# Nanobody recognition of Conodipine-M alpha chain

Target, Conodipine-M alpha chain: MFSRISLITLLCLSPWFARGDKCQTNQYINGCSIPLGIHLFFQDTFTPSCNRHDICYFCADHYGKTKEDCDSTFHTNMKSACNNVNKRFLLPAHYRCTAAAYTYFEAVSGFAGFAFEKPSPAWCAESWTKSCLFLS

Starting nanobody, numbered sequentially along the chain: QVQLVESGGGLVQAGDSLRLSCAASGRTVPLAAMGWFRQAPGKERERVASIRLSDGRTDYADSVKGRFTISRDNAKRTLYLQMNTLKPEDTAVYYCAALSNEFELYWGQGTQVTVSS

Predicted complex (target, then binder):
């Protein structure tokens, strides 16, 4: 007698499953390959944070942010990544992770200034870039 | 393992020049970068200049560009900072730092530079 309206209108609940994080899957990232050519402990753990930091070094100038803003956000993101270390591991693994994050932060703060782009390249105007400069 | 010793600080007049030296001694470990940092009273330590050791590429803080020059002598394991046209705002303790290929960060004890007007 009456057709029920399909609940397909709930497709709006799916749009966030349609994309990966563009901060992690673009042509401009270089991971934790910093211009210093050094060994990096916890590299896999920190790669998502490094990718966002790479975009920040390109695009901070476009958004009125500084190198210091990028480095501070990088440190916070890496500390957050250490919370994702498997909880079955001992507390020393978490402590070593946060110690490594601080060393990464000191290294870019002190020695990565030549990698900071000013002025920002034109592609920084693309809408996806802004989210890469903030906490993940 | 690596010891860094700064020298060449002192009291000078505004407009004068000064050259800082940083001698690396102790165990030989591969270094990725070296740099000069400074800390004025009541302020955070700031980067002044750095050099990437693989290719000699340099970087400077905006406040010192054109006045300061970082260089090194590999044979003597010595880093230099030539500071020209000094200003009272350059007054600080100057630190040498080195980053190893194994991600170890070494600091010197610092040398005082005071620039009077």
């Amino acid at each position: 007698m009456f057709s029920r309206i399909s609940l397909i209108t709930l497709l709006c609940l799916s749009p966030w499953f349609a994309r990966g994080d563009k901060c992690q899957t673009n042509q401009y990232i270089n991971g934790c390959s910093i211009p210093l050519g050094i060994h990096l402990f916890f590299q896999d753990t920190f790669t998502p944070s490094c990718n966002r930091h790479d975009i920040c070094y390109f695009c901070a100038d476009h958004y009125g942010k500084t190198k210091e803003d990028c480095d501070s956000t990088f440190h916070t993101n890496m500390k957050s990544a250490c919370n994702n270390v498997n909880k079955r591991f001992l507390l020393p693994a978490h402590y070593r992770c946060t110690a490594a994050a601080y060393t990464y932060f000191e290294a870019v703060s002190g020695f990565a200034g030549f990698a900071f782009e000013k002025p920002s390249p034109a592609w920084c105007a693309e809408s996806w870039t802004k989210s890469c400069l903030f906490l993940s | 393992q690596v010891q860094l010793v700064e020298s060449g600080g002192g009291l000078v007049q505004a407009g004068d020049s000064l050259r800082l030296s940083c001698a690396a001694s102790g165990r030989t470990v591969p270094l990725a970068a070296m740099g000069w940092f400074r800390q004025a009273p009541g302020k955070e330590r700031e980067r002044v200049a750095s050099i990437r050791l693989s290719d000699g590429r340099t970087d400077y803080a905006d406040s010192v560009k054109g006045r300061f020059t970082i260089s090194r002598d590999n044979a003597k394991r010595t880093l230099y900072l030539q500071m020209n046209t000094l200003k009272p705002e350059d007054t600080a303790v100057y630190y040498c730092a080195a980053l190893s290929n194994e991600f170890e960060l070494y600091w010197g004890q610092g040398t005082q530079v005071t620039v009077s007007s």

All structures and binding effects described here are computed predictions, not measurements.

## CDR3 and CDR2 along the target's helical face

The first candidate combined L99H and F103Y in CDR3 and ranked lower than the starting template. L99 had rested on the target's F111, and F103 against its I38, L40, T103, Y104 and A107. The candidate could not be placed reliably on the target, possibly because both replacements brought polar groups to a largely hydrophobic surface.

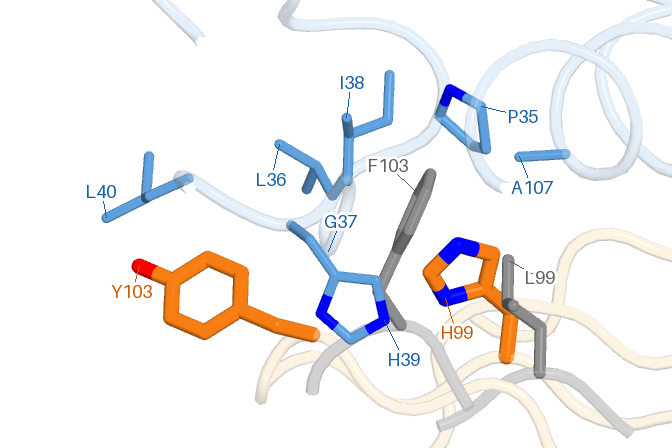
F103Y and L99H near the target's I38, L40 and A107, with old side chains gray, new ones orange and target residues blue. In every panel, a dashed line is a polar contact in that particular model; only those that persist from model to model count as bonds in the text.

With S50E in CDR2 and S100D in CDR3, predicted binding was reduced. S50 had only grazed the target's G110 and F111, and S100 its I38. No dependable binding geometry emerged, and the cost of burying carboxylates beside nonpolar residues is one plausible reason.

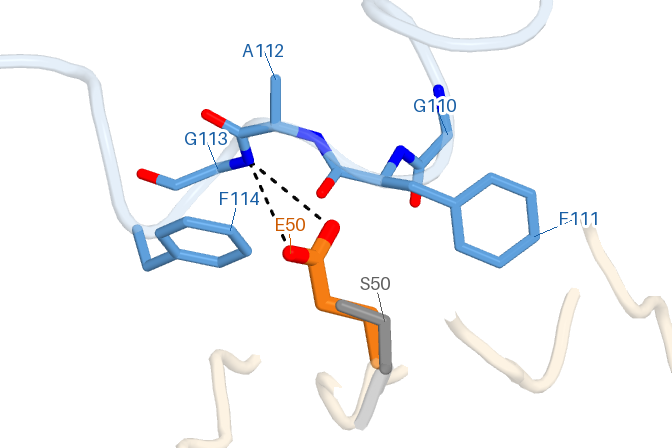
S50E beside the target's G110 and F111.

The CDR2 pair R52M and D59F underperformed in silico. Both original residues had leaned on the target's F114, with D59 also reaching G113. Hydrophobic replacements might seem suited to an aromatic neighbor, but the complex became uncertain, leaving no contacts to explain the result.

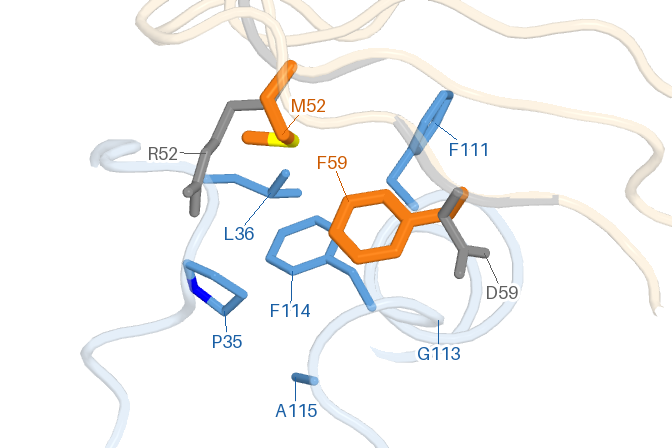
R52M and D59F, laid onto the earlier design's pose, near the target's G113 and F114.

R57M in CDR2 with L105F in CDR3 ranked higher and became the template. M57 lay against the target's F114, as arginine had. F105 kept the leucine's contacts with the target's E106 and F111 and added A107, which the binder's L99 now also reached. The larger ring may have covered the helix more fully, although the two replacements were not tested separately.

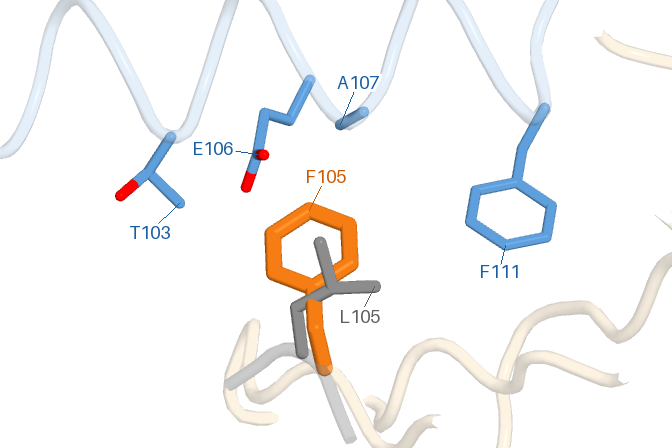
L105F against the target's T103, E106, A107 and F111.

S50G with R52T, both in CDR2, was predicted to be deleterious. In this template, R52 touched the target's F114 and hydrogen-bonded to the backbone of its P35. The shorter threonine kept only the F114 contact, while glycine gave up the serine's faint touch on G110 and F111. Either loss could have contributed.

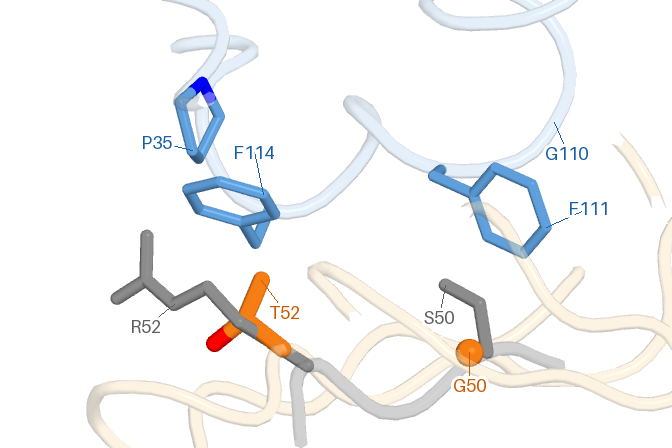
R52T and S50G near the target's P35, F111 and F114.

The modelled interface deteriorated sharply with L99S and F105W in CDR3. L99 had been nestled among the target's I38, A107 and F111, and F105 against E106, A107 and F111. The candidate had no well-defined placement. Serine probably removed useful nonpolar surface, and tryptophan may have been too bulky.

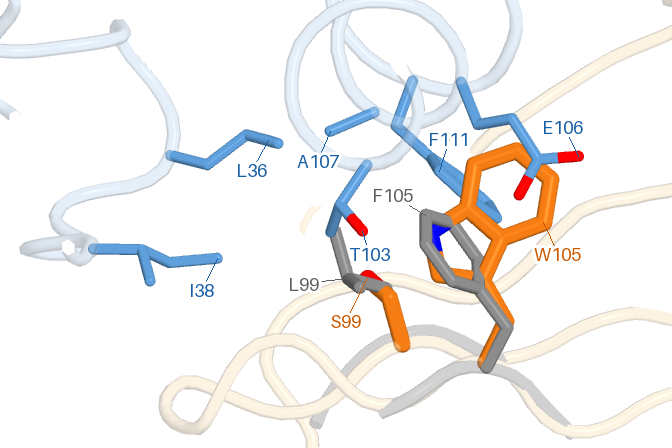
F105W and L99S, laid onto the earlier design's pose, near the target's I38, E106, A107 and F111.

## CDR1 and CDR2 around the target's L36 loop and aromatic rings

A candidate carrying A32H and A33S in CDR1 and F103L in CDR3 outperformed the template in silico and replaced it. Where A32 had met only the target's I38, H32 also lay against L36 and hydrogen-bonded to its backbone. S33 kept the alanine's contact with the target's F111, and L103 retained the phenylalanine's partners except A107. Histidine, offering both a flat ring and a polar group, is a plausible but unisolated source of the gain.

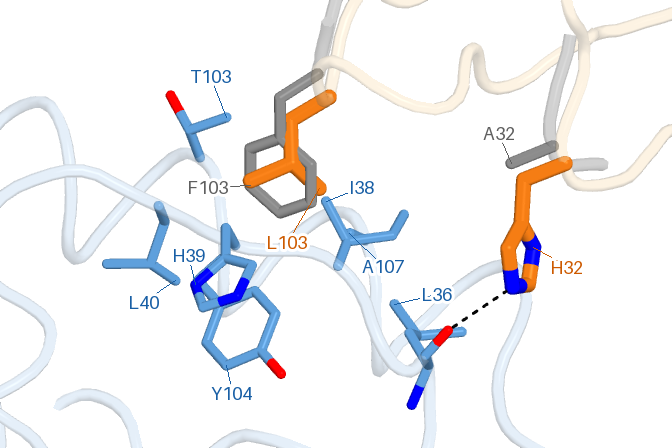
F103L and A32H near the target's L36, I38, L40 and Y104.

Predicted binding was improved by R52K and M57R in CDR2, and both were carried forward. Each position still contacted the target's F114, whose ring can accommodate long cationic side chains. Elsewhere, framework residue R47 gained a salt bridge with the target's E68, S50 settled onto the target's F111, and D59 lost touch with F114. The benefit may therefore have come from a small adjustment across the interface. Since arginine was restored at position 57, the earlier gain had evidently not required a lasting methionine there.

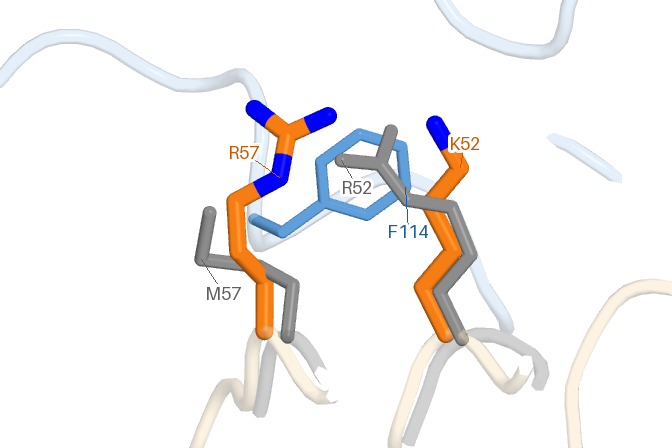
R52K and M57R beside the target's F114.

S33D with M34L in CDR1 ranked far lower. D33 still met the target's F111, and L34 brushed it as lightly as methionine had, but the binder's L103 lost the target's I38. A negative charge against an aromatic ring was probably costly, since it sheds water without gaining a countercharge.

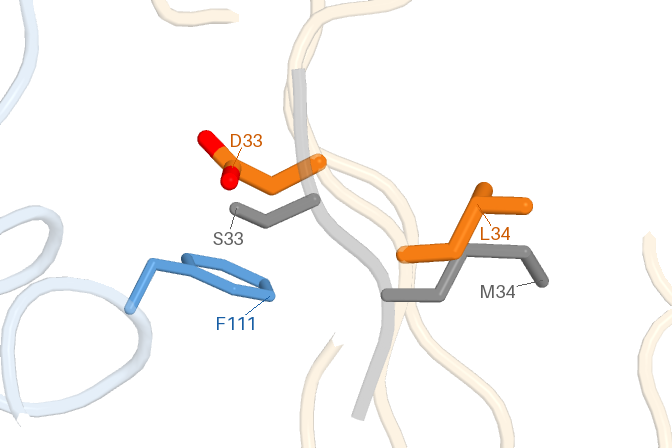
S33D and M34L beside the target's F111.

H32L in CDR1 and R57W in CDR2 were together predicted to be strongly deleterious, and the nanobody's position became uncertain. Leucine's side chain could not reproduce the histidine's hydrogen bond to the target's L36 backbone, and a rigid tryptophan may have fitted F114 less well than a flexible arginine.

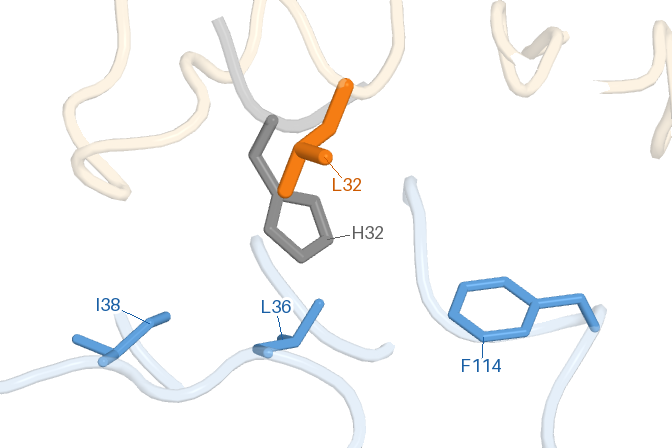
H32L near the target's L36, I38 and F114.

The candidate with R57I in CDR2 and S100K in CDR3 underperformed in silico. I57 still contacted the target's F114, and K100, like serine, only skimmed its I38. The binder's D59 regained F114 while S50 lost the target's F111. These modest changes do not clearly explain the decline.

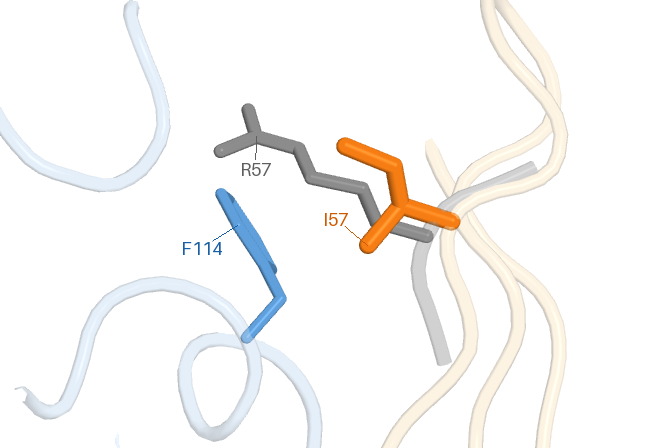
R57I beside the target's F114.

## Binder residues surrounding the target's I38 and F111

Predicted binding was greatly reduced by H32F and S33G in CDR1 with L99K in CDR3. No trustworthy arrangement of the complex was found. Phenylalanine offered a ring but no side-chain hydrogen bond to the target's L36, glycine removed the side chain touching F111, and lysine brought a charge to the leucine's site among I38, A107 and F111. Any of these could have been responsible.

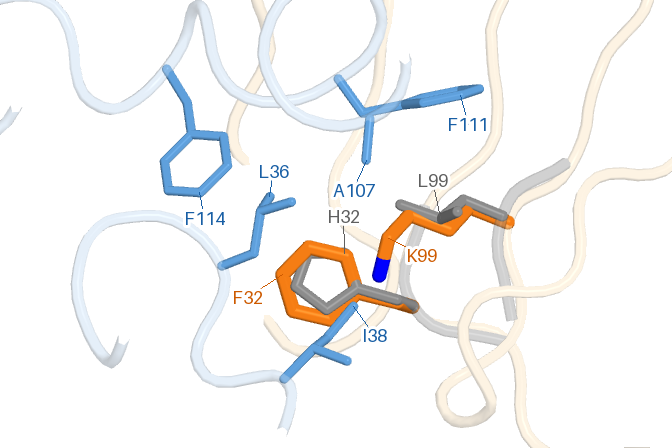
H32F and L99K, laid onto the earlier design's pose, near the target's L36, I38, A107 and F111.

The CDR3 combination L99K, L103I and F105M also ranked far lower, again without a credible placement. In the template, these positions covered the target's I38, Y104, E106, A107 and F111. The recurring lysine was a likely liability, though altered branching at 103 and loss of the ring at 105 may have mattered too.

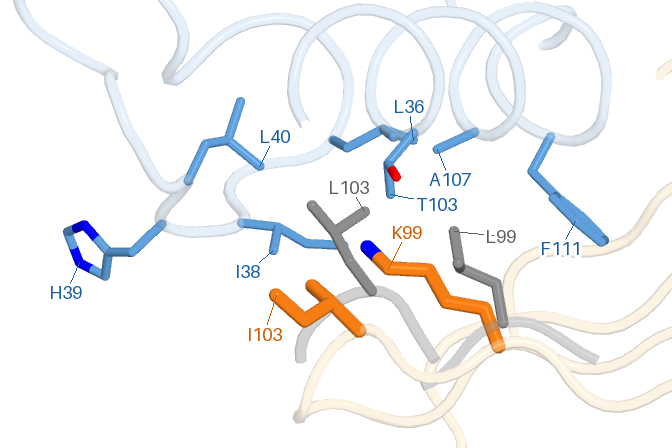
L103I and L99K, laid onto the earlier design's pose, near the target's I38, L40, A107 and F111.

With H32A in CDR1 and R57K in CDR2, the modelled interface deteriorated markedly. Alanine lost the hydrogen bond to the target's L36 and made only glancing contact with L36 and I38. K57 stayed on the target's F114, which D59 regained, but the salt bridge from the binder's R47 to the target's E68 disappeared. The weakened loop contact again suggested a role for histidine, although lysine's share is unknown.

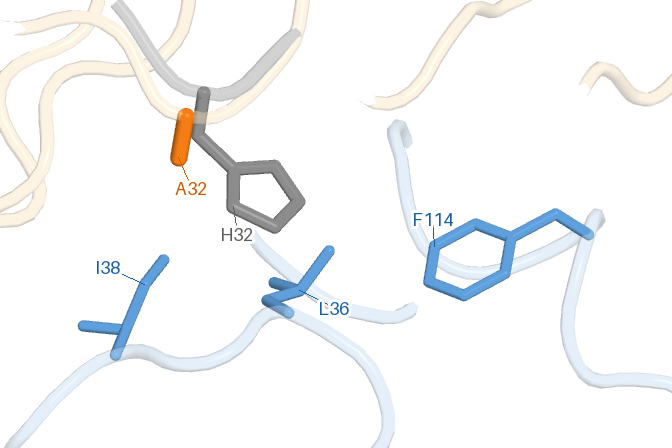
H32A near the target's L36, I38 and F114.

D59E in CDR2 with L99V in CDR3 underperformed by a wide margin in silico. The longer E59 reached the target's F114 as well as G113, while the shorter V99 kept I38 and F111 but lost A107. The binder's F105 picked up the target's T103, and R47 lost its salt bridge with E68. The added contacts apparently did not offset the losses, even though both replacements were conservative.

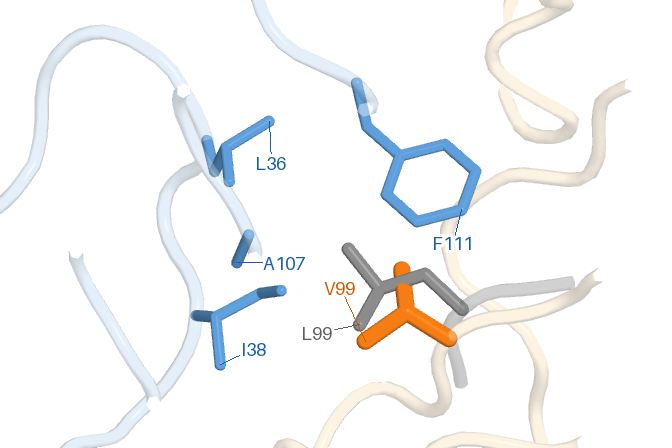
L99V among the target's I38, A107 and F111.

S50I with D59K, both in CDR2, was predicted to be highly deleterious. I50 kept the serine's contact with the target's F111, K59 kept the aspartate's with G113, and both extended to F114. However, the nanobody sat differently on the target, suggesting that the added bulk or reversed charge disturbed the template's fit.

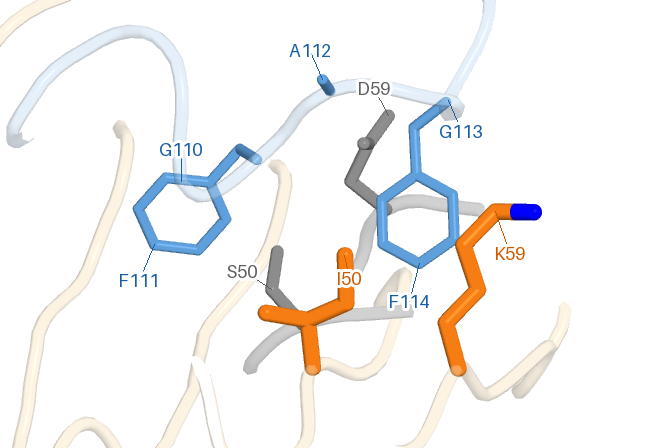
S50I and D59K near the target's F111, G113 and F114.

## The assembled interface

The best design was the template established by R52K and M57R. It differed from the start by A32H, A33S, R52K, F103L and L105F, ranked far higher, and had a confidently modelled interface.

Final nanobody: QVQLVESGGGLVQAGDSLRLSCAASGRTVPLHSMGWFRQAPGKERERVASIKLSDGRTDYADSVKGRFTISRDNAKRTLYLQMNTLKPEDTAVYYCAALSNELEFYWGQGTQVTVSS

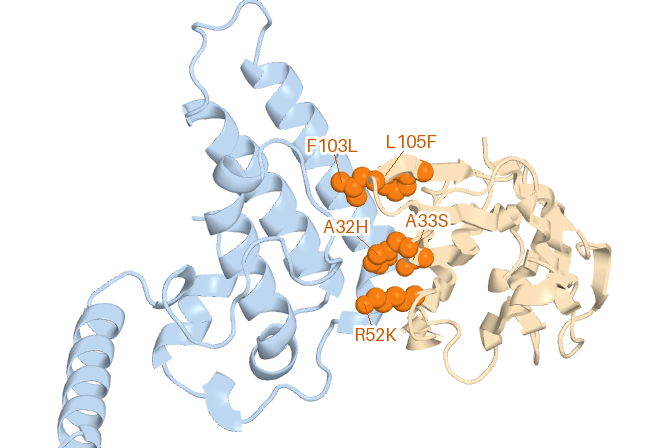
The whole final complex, with the target pale blue, the binder pale orange and side chains that differ from the start as orange spheres.

The predictions favor a binder that covers the target's helical face around A107, F111 and F114 while holding the loop at L36 and I38. The nonpolar center was best served by the binder's L99, L103 and F105, supported by framework F37 on the target's G110 and F111. At the loop, histidine at binder position 32 supplied both packing and a backbone hydrogen bond. Small, uncharged serines at 33 and 50 suited the target's F111. Toward the edge, the preferred arrangement placed the binder's long, cationic K52 and R57 on F114, its short D59 on G113, and its R47 in a salt bridge with the target's E68, despite the nearby like charge of K67.

The predictions argue against introducing charges beside the target's F111 and I38, shortening the binder's L99 or making it polar, giving up H32, and adding hydrophobic bulk indiscriminately around F114. Because every candidate carried more than one replacement, these preferences are firmer for the combination than for any single residue.